# Predicted interface of a nanobody on a reverse transcriptase zinc-binding domain-containing protein

The target is a reverse transcriptase zinc-binding domain-containing protein from Solanoideae.

Target sequence: MFTNNERSRARFTMWLQLHNRLQTTDRLQAWGMDVDQSCKLCKQQLESRDHIYVQCLFTQQVWERIMNWLTWQWNSTTTWDDHLTWCIIRAKGKSLNAQIFKMVYAELVYGIWIERNRRIFENKGRQSEEIAKEIAFTCNVRAPLRIKAKLQQLLF

Starting nanobody, numbered sequentially along the chain: QVQLQESGGGLVQAGGSLRLSCAASGSGYTINIMGWYRQAPGKEREQVAGITSDGRTNYADSVKGRFTISRDNDTVYLQMNSLKPEDTAVYYCAALAMDLRVFGQFDDYWGQGTQVTVSS

Backbone model:
């Protein structure tokens, strides 16, 4: 039976492949809707791939909270290339921590994407703490048994 | 997959009114925009009106003041008042939806269309 670990790996790979498809503002423009080009999460800079996932203060707050939950050291990066290098190093191998990282990364990327779209289409937002809590909850629910036992020892 | 079912089309005299409705069905999706397009014989399909899940609307200039789009969850309505013969067309329900199962990928969906005929 294929586990949630395989789903998390597929989500991580799919995210890397889909990154170039952050064009929902193009879809809004095609429907004649007003489009604000600023980042909907932090409202501090223009939206871009590098900003929303690496440089955005909101996203960094989510990462910081998640790393604190996992009791891992958080070291933010400033460029997409450095971010990818960090991700690859953390995700490499078959260790329990590498598997946890891949699952958490996939849920975080998805959660940020969903929150961004919620703000664009529903004009409702949540705080970074709430997003991090949802990611941690989802990871606990979906984790394979081996990972779930480790995560259940952690306090969010 | 999102499926769209239109209803409410028909024949009406100029100056009359019709109300179109469109229900979206499907699981694992968030419907972000719904709206209406129309296509008259020999013309290109054109947007009539659109509405986001948070209620922002857009209208073609040719229908402003006469048509009103509204939305209740995943059902969209088009109230068409003061109809003119040039409004005669096949009206298509359309939606922009995000597939929650395939990492939030966006796709456009279309209904089968409903005929609106405005006689003079």

All structures and binding effects described here are computed predictions; none come from measurements.

## CDR2 and the target's W31–D34 loop

The first design combines N58S in CDR2 with V102N in CDR3. In this variant, the predicted bond with the target is stronger than in the starting design, and both replacements are carried forward. The start has no reliable modelled pose, so its contacts cannot be compared. In the new model, the binder's S58 hydrogen-bonds to the backbone of the target's W31 and lies against G32 and M33, while N102 has no lasting contact. A small polar side chain probably suits this spot, but the two replacements are not separated.

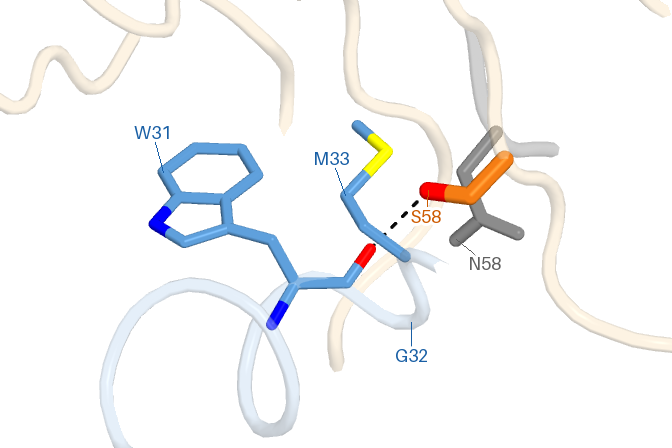
Close-up of N58S, with the old side chain in gray, the new one in orange and the target's W31, G32 and M33 in blue. Here and below, any dashes link polar atoms that lie close in one sampled model; the description keeps to bonds found in a majority of the models.

Here D54G, also in CDR2, is examined. Binding to the target is predicted to be enhanced by it, and G54 joins the current lead. D54 lies against the target's F121, E122 and N123; G54 gives up that side-chain contact but keeps the backbone-to-backbone hydrogen bond with F121. Elsewhere, the binder's Y37 gains a hydrogen bond to the backbone of A30, and R56 exchanges one to the backbone of I120 for contact with M33. F106 loses its contact with W113. Removing a negative charge from beside E122 may explain the gain.

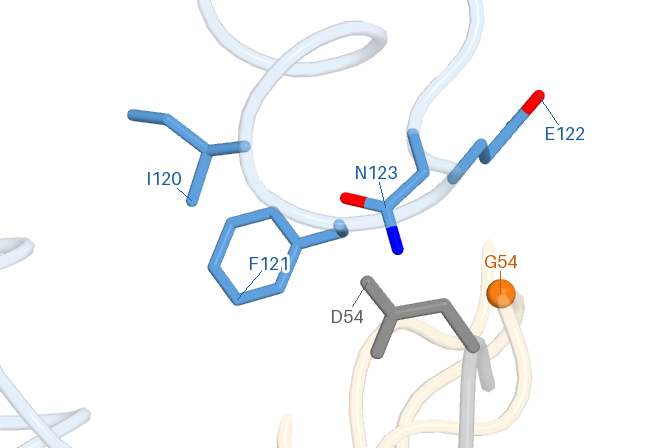
Close-up of D54G, with the target's I120, F121, E122 and N123.

## CDR1 and CDR3 against the target's helices

Binding is evaluated for Y29F in CDR1 plus F106Y in CDR3, a pair predicted to hurt it, so the current lead stays unchanged. Neither Y29 nor F29 holds a steady contact. F106 rests on the target's N117 and F121; Y106 keeps both, adds a hydrogen bond to N117 and makes another through its own backbone to R27. Against these gains, Q47 loses contact with W31, M98 loses N117, and the backbone of G104 loses its hydrogen bond to W113. The losses elsewhere may outweigh what the tyrosine adds, though the pair is tested only together.

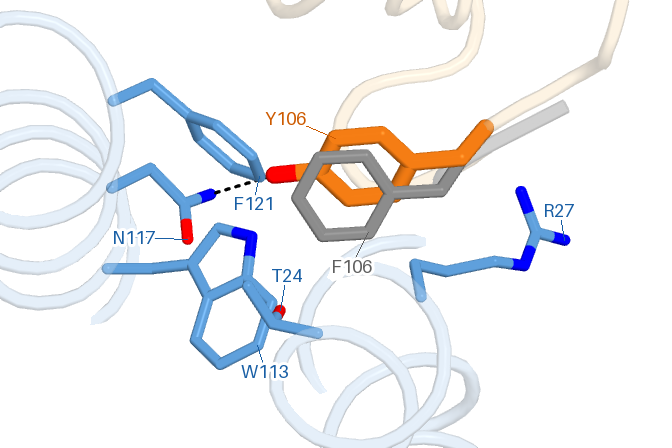
Close-up of F106Y, with the target's T24, R27, W113, N117 and F121.

The next design joins I33S in CDR1 to S58L in CDR2. Once both are adopted, the binder is predicted to hold the target far more loosely, and neither is kept. In the current lead, I33 sits against the target's W31 and F121, and S58 contacts W31, G32 and M33. The variant yields no trustworthy pose, so its new contacts cannot be read. The exchange puts a polar group where a greasy one meets aromatic rings, and a greasy one where a hydrogen bond forms; either mismatch could contribute.

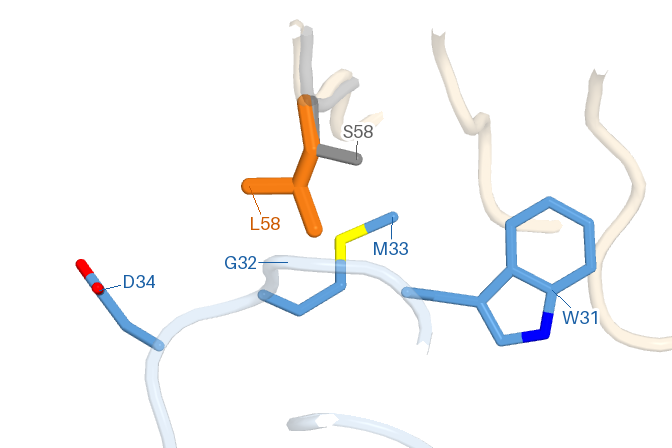
Close-up of S58L, the variant laid onto the earlier design's pose, with the target's W31, G32, M33 and D34.

Taken alone, G35M in CDR1 is predicted to bind the target much less tightly than the current lead, and it is dropped. G35 makes only slight contact with the target's W31, whereas M35 presses fully against it. Meanwhile I33 loses W31, Y37 loses its hydrogen bond to the backbone of A30, and Q47 loses the one to the backbone of W31. The bulkier side chain probably disturbs its neighbors' contacts.

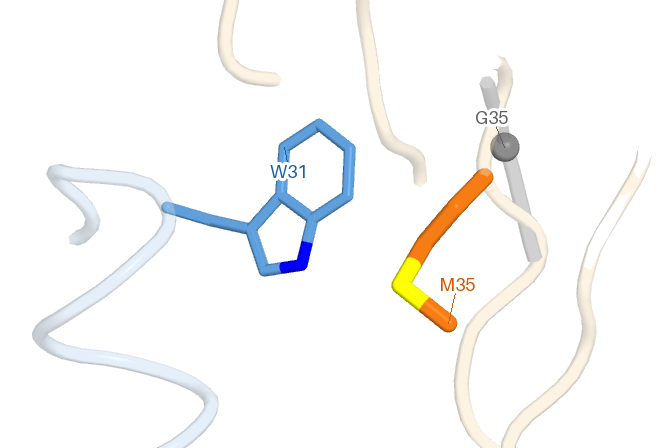
Close-up of G35M, with the target's W31.

Two CDR3 replacements, L96Q and F103L, come next. In this variant, the predicted bond with the target is weaker than in the current lead, which therefore stands. L96 lies against the target's R27 and F121, but Q96 only grazes them. F103 covers F12, while L103 has just a light contact with Y110. New contacts, a hydrogen bond from R56 to the backbone of D34 and packing of F106 on W113, do not compensate. Loss of greasy and aromatic surface is a likely cause, with the two shares unresolved.

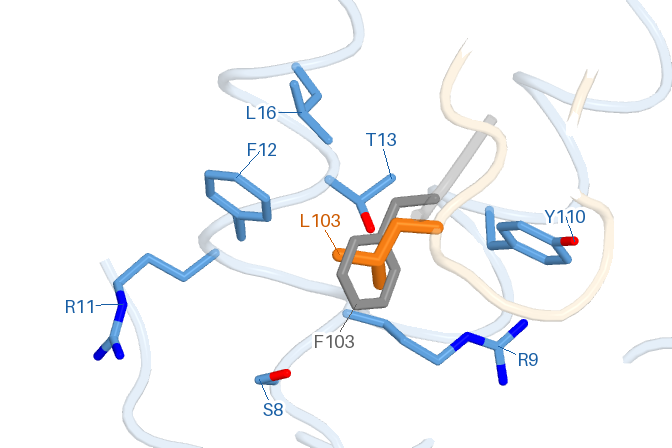
Close-up of F103L, with the target's S8, R9, R11, F12, T13, L16 and Y110.

Here a CDR3 set, R101D, Q105T, F106Y and D107G, is examined. Binding to the target is predicted to be enhanced by it, and all four enter the current lead. F106 touches only the target's N117 and F121; Y106 reaches Q23, T24, R27, W113, N117 and F121, with hydrogen bonds to T24 and N117. T105 gains contact with L18, where Q105 has none that lasts. Position 101 has no steady contact before or after, and G107 loses a faint one with R27. Tyrosine's ring and hydroxyl suit this mixed greasy and polar surface, but the gain belongs to the set.

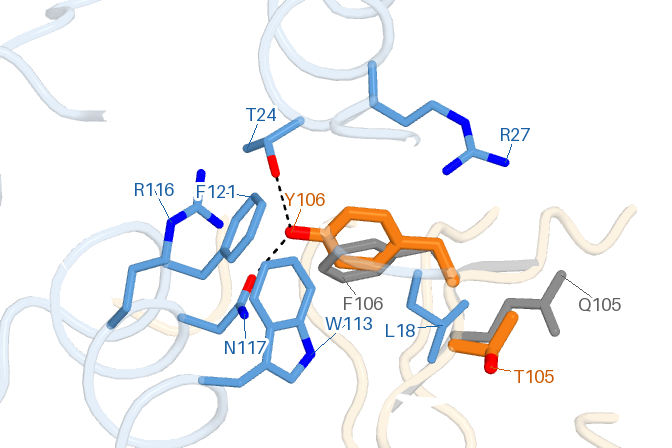
Close-up of F106Y and Q105T, with the target's L18, T24, R27, W113, R116, N117 and F121.

## Y106 and its surroundings

Binding is evaluated for Y106A, a single CDR3 replacement predicted to hurt it badly; the current lead keeps Y106. The broad contact and both hydrogen bonds of Y106 vanish, leaving A106 with only faint touches on the target's N20, T24 and R27. The backbone of L100 also loses its hydrogen bond to Y110. Alanine has neither an aromatic ring nor a hydroxyl, which plausibly accounts for much of the drop.

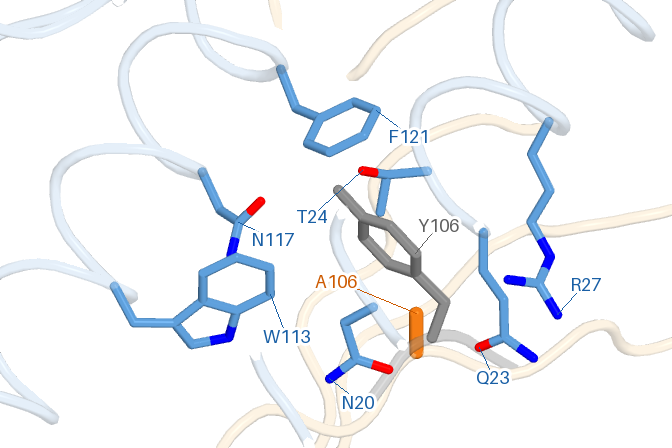
Close-up of Y106A, with the target's N20, Q23, T24, R27, W113, N117 and F121.

R56H in CDR2 is now paired with L96I in CDR3. Once they are adopted, the binder is predicted to hold the target far more loosely, and the current lead is retained. H56 has a weaker contact with the target's M33 than R56. I96 keeps R27 but trades F121 for W31. Hydrogen bonds also disappear from Y37 to the backbone of A30, from T52 to the backbone of F121, and from Y106 to T24. Even the subtle change of shape from leucine to isoleucine may matter here, but the contacts do not show which replacement does the harm.

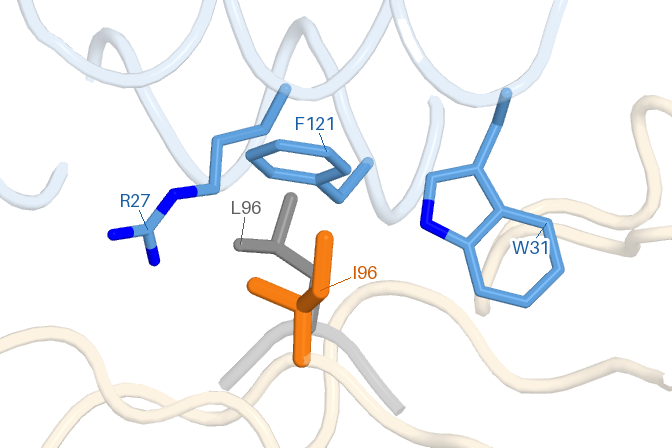
Close-up of L96I, with the target's R27, W31 and F121.

Tested together, the CDR3 replacements Y106T and D108K are predicted to bind the target much less tightly than the current lead, and both are rejected. T106 retains a hydroxyl and hydrogen-bonds to the target's R27, but the wide aromatic contact of Y106 is gone. D108 forms a salt bridge with R27; K108 instead lies against W31. Placing a positive charge near the positive R27 is probably unfavorable, and losing the aromatic ring probably adds to it.

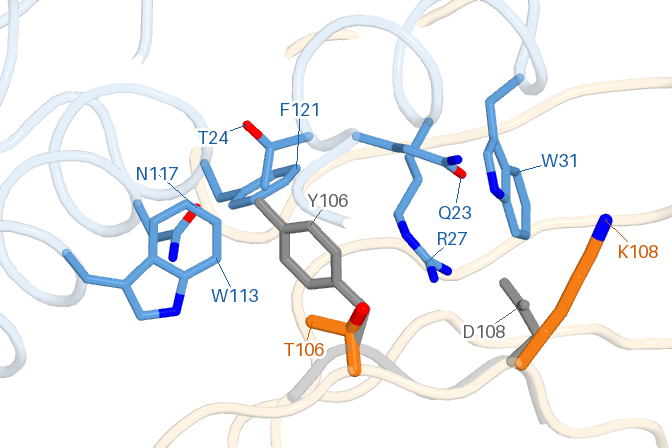
Close-up of Y106T and D108K, with the target's Q23, T24, R27, W31, W113, N117 and F121.

## S58, R56 and G104

In the S58G variant, the predicted bond with the target is far weaker than in the current lead, so S58 remains. G58 only brushes the target's W31, G32 and M33, and the hydrogen bond to the W31 backbone is lost. Y106 also loses its hydrogen bond to T24, while the backbone of G54 gains one to N123. With this replacement tested by itself, the result suggests that the serine side chain, small as it is, matters.

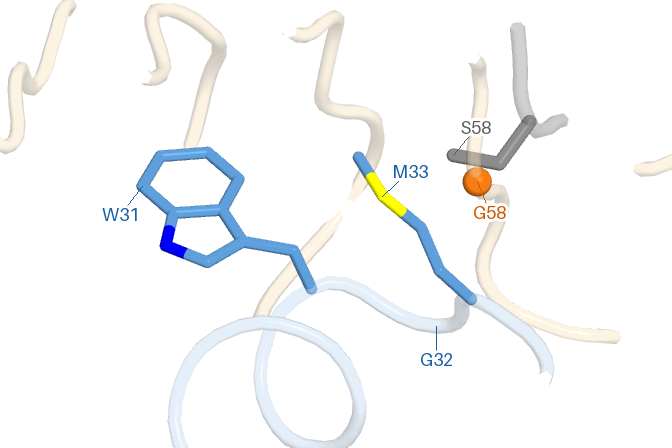
Close-up of S58G, with the target's W31, G32 and M33.

Here R56K in CDR2 and G104R in CDR3 are examined. Binding to the target is predicted to be greatly diminished by the pair, which is not carried forward. K56 exchanges contact with the target's M33 for a hydrogen bond to the backbone of D34. R104 leans on Y110, but the hydrogen bond from the backbone of G104 to W113 is gone. So are M98's contact with N117, the L100 backbone hydrogen bond to Y110, and the one from Y106 to T24. A large charged side chain at 104 may disrupt the surrounding loop.

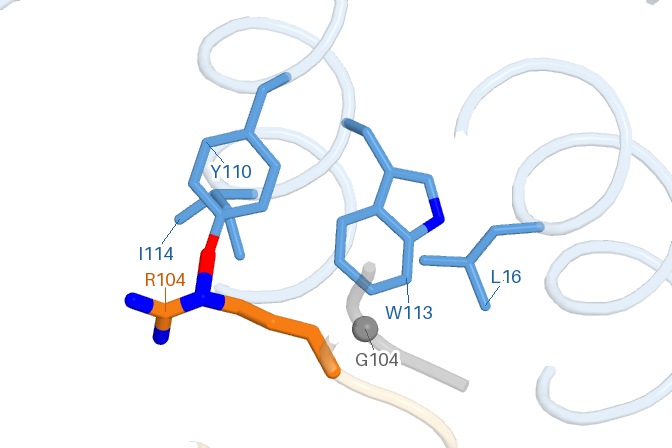
Close-up of G104R, with the target's L16, Y110, W113 and I114.

Binding is evaluated for G104P alone, which is predicted to hurt it, and G104 is kept. P104 rests on the target's Y110 and W113, yet the backbone hydrogen bond to W113 is absent and Y106 no longer contacts N117. Proline is far more rigid than glycine, which may keep the loop from settling as before.

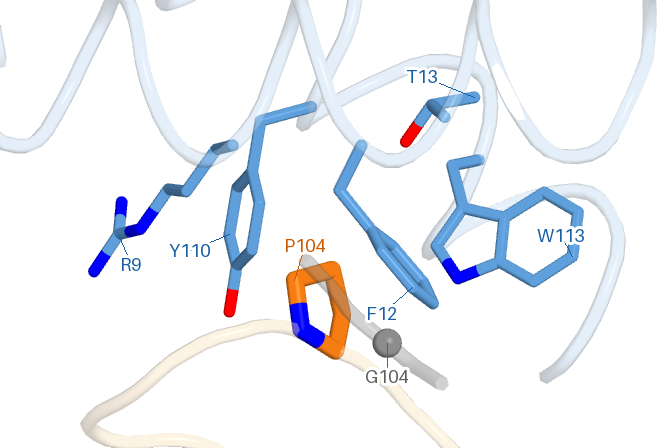
Close-up of G104P, with the target's R9, F12, T13, Y110 and W113.

## The base of CDR3 and the edge of CDR1

Next, S58R in CDR2 joins A94P, F103L and T105I in CDR3. Once all four are adopted, the binder is predicted to hold the target far more loosely, and none is retained. In the current lead, S58 contacts the target's W31, G32 and M33, A94 meets W31, F103 meets W15 and T105 meets L18. No dependable pose emerges for the variant, so the harm cannot be assigned. Arginine's bulk at 58 is one plausible contributor.

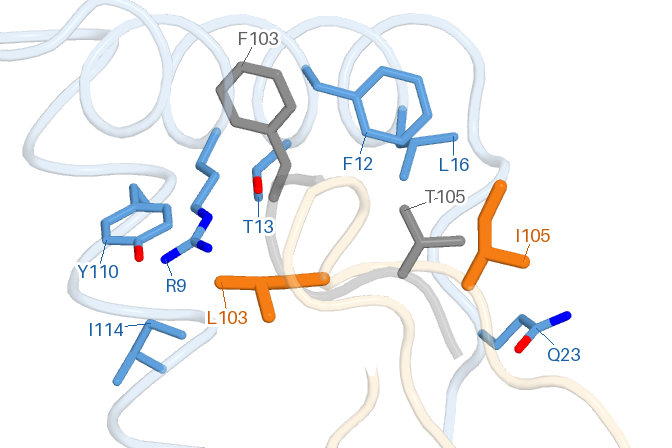
Close-up of F103L and T105I, with the target's R9, F12, T13, L16, Q23, Y110 and I114.

Taken alone, A95Y in CDR3 is predicted to bind the target much less tightly than the current lead, and A95 stays. A95 has only a slight contact with the target's W31, and the variant has no reliable pose to show where Y95 would go. A large ring is probably too bulky for this position.

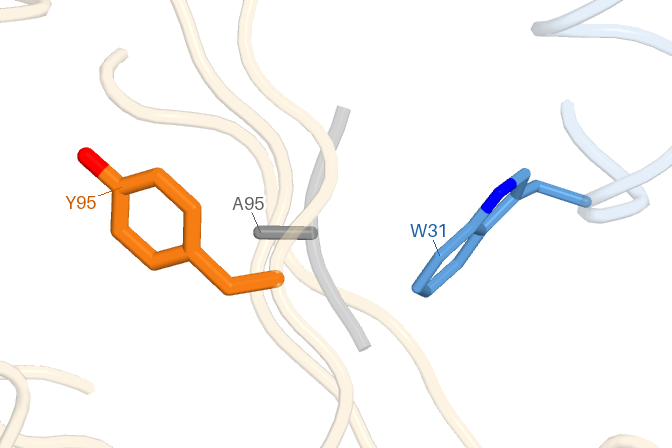
Close-up of A95Y, with the target's W31.

In the N32M variant, in CDR1, the predicted bond with the target is about as strong as in the current lead, which is left unchanged. N32 lies against the target's F121; M32 keeps that contact and adds N117, while Y106 loses its own contact with F121. The gain and the loss may roughly cancel.

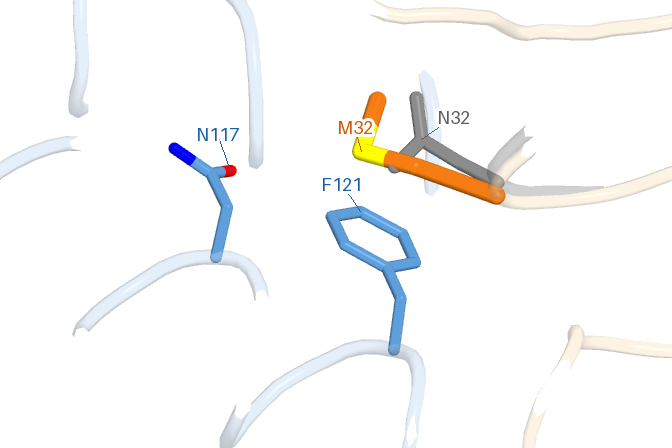
Close-up of N32M, with the target's N117 and F121.

## The leading design

The overall lead carries N58S, D54G, R101D, V102N, Q105T, F106Y and D107G, and is predicted to bind far better than the start.

Final sequence: QVQLQESGGGLVQAGGSLRLSCAASGSGYTINIMGWYRQAPGKEREQVAGITSGGRTSYADSVKGRFTISRDNDTVYLQMNSLKPEDTAVYYCAALAMDLDNFGTYGDYWGQGTQVTVSS

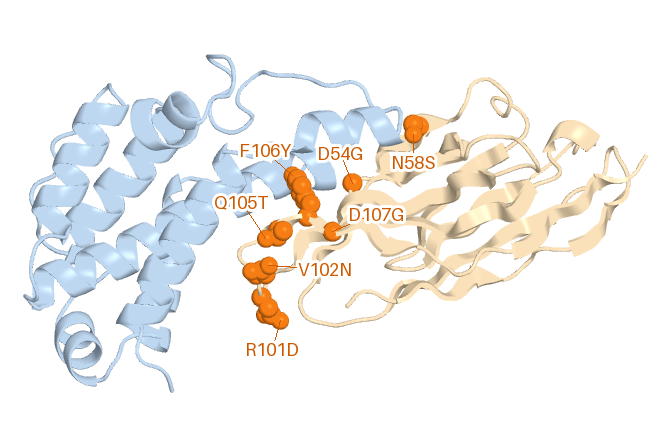
The whole final complex, with the target in pale blue, the binder in pale orange and the side chains that differ from the start as orange spheres.

## What this target wants from a binder

The predictions favor a tyrosine at binder position 106, where an aromatic ring with a hydroxyl can meet the target's T24, R27, W113 and N117. Alanine alone fails there, and threonine fails alongside D108K. Tyrosine itself fares differently in its two combinations, so its surroundings matter.

At 58, they favor serine beside W31, G32 and M33: glycine removes too much, while leucine and arginine fail in combinations. Glycine at 54 is favored near E122, and glycine at 104 over proline. Positions 35 and 95 call for small residues.

Leucine at 96, phenylalanine at 103 and an acidic residue at 108, facing R27, also look worth keeping, though their replacements are only tested in company. Position 32 appears tolerant. What to avoid is bulk at the tight positions, lost aromatic surface at 106 and, more tentatively, positive charge near R27.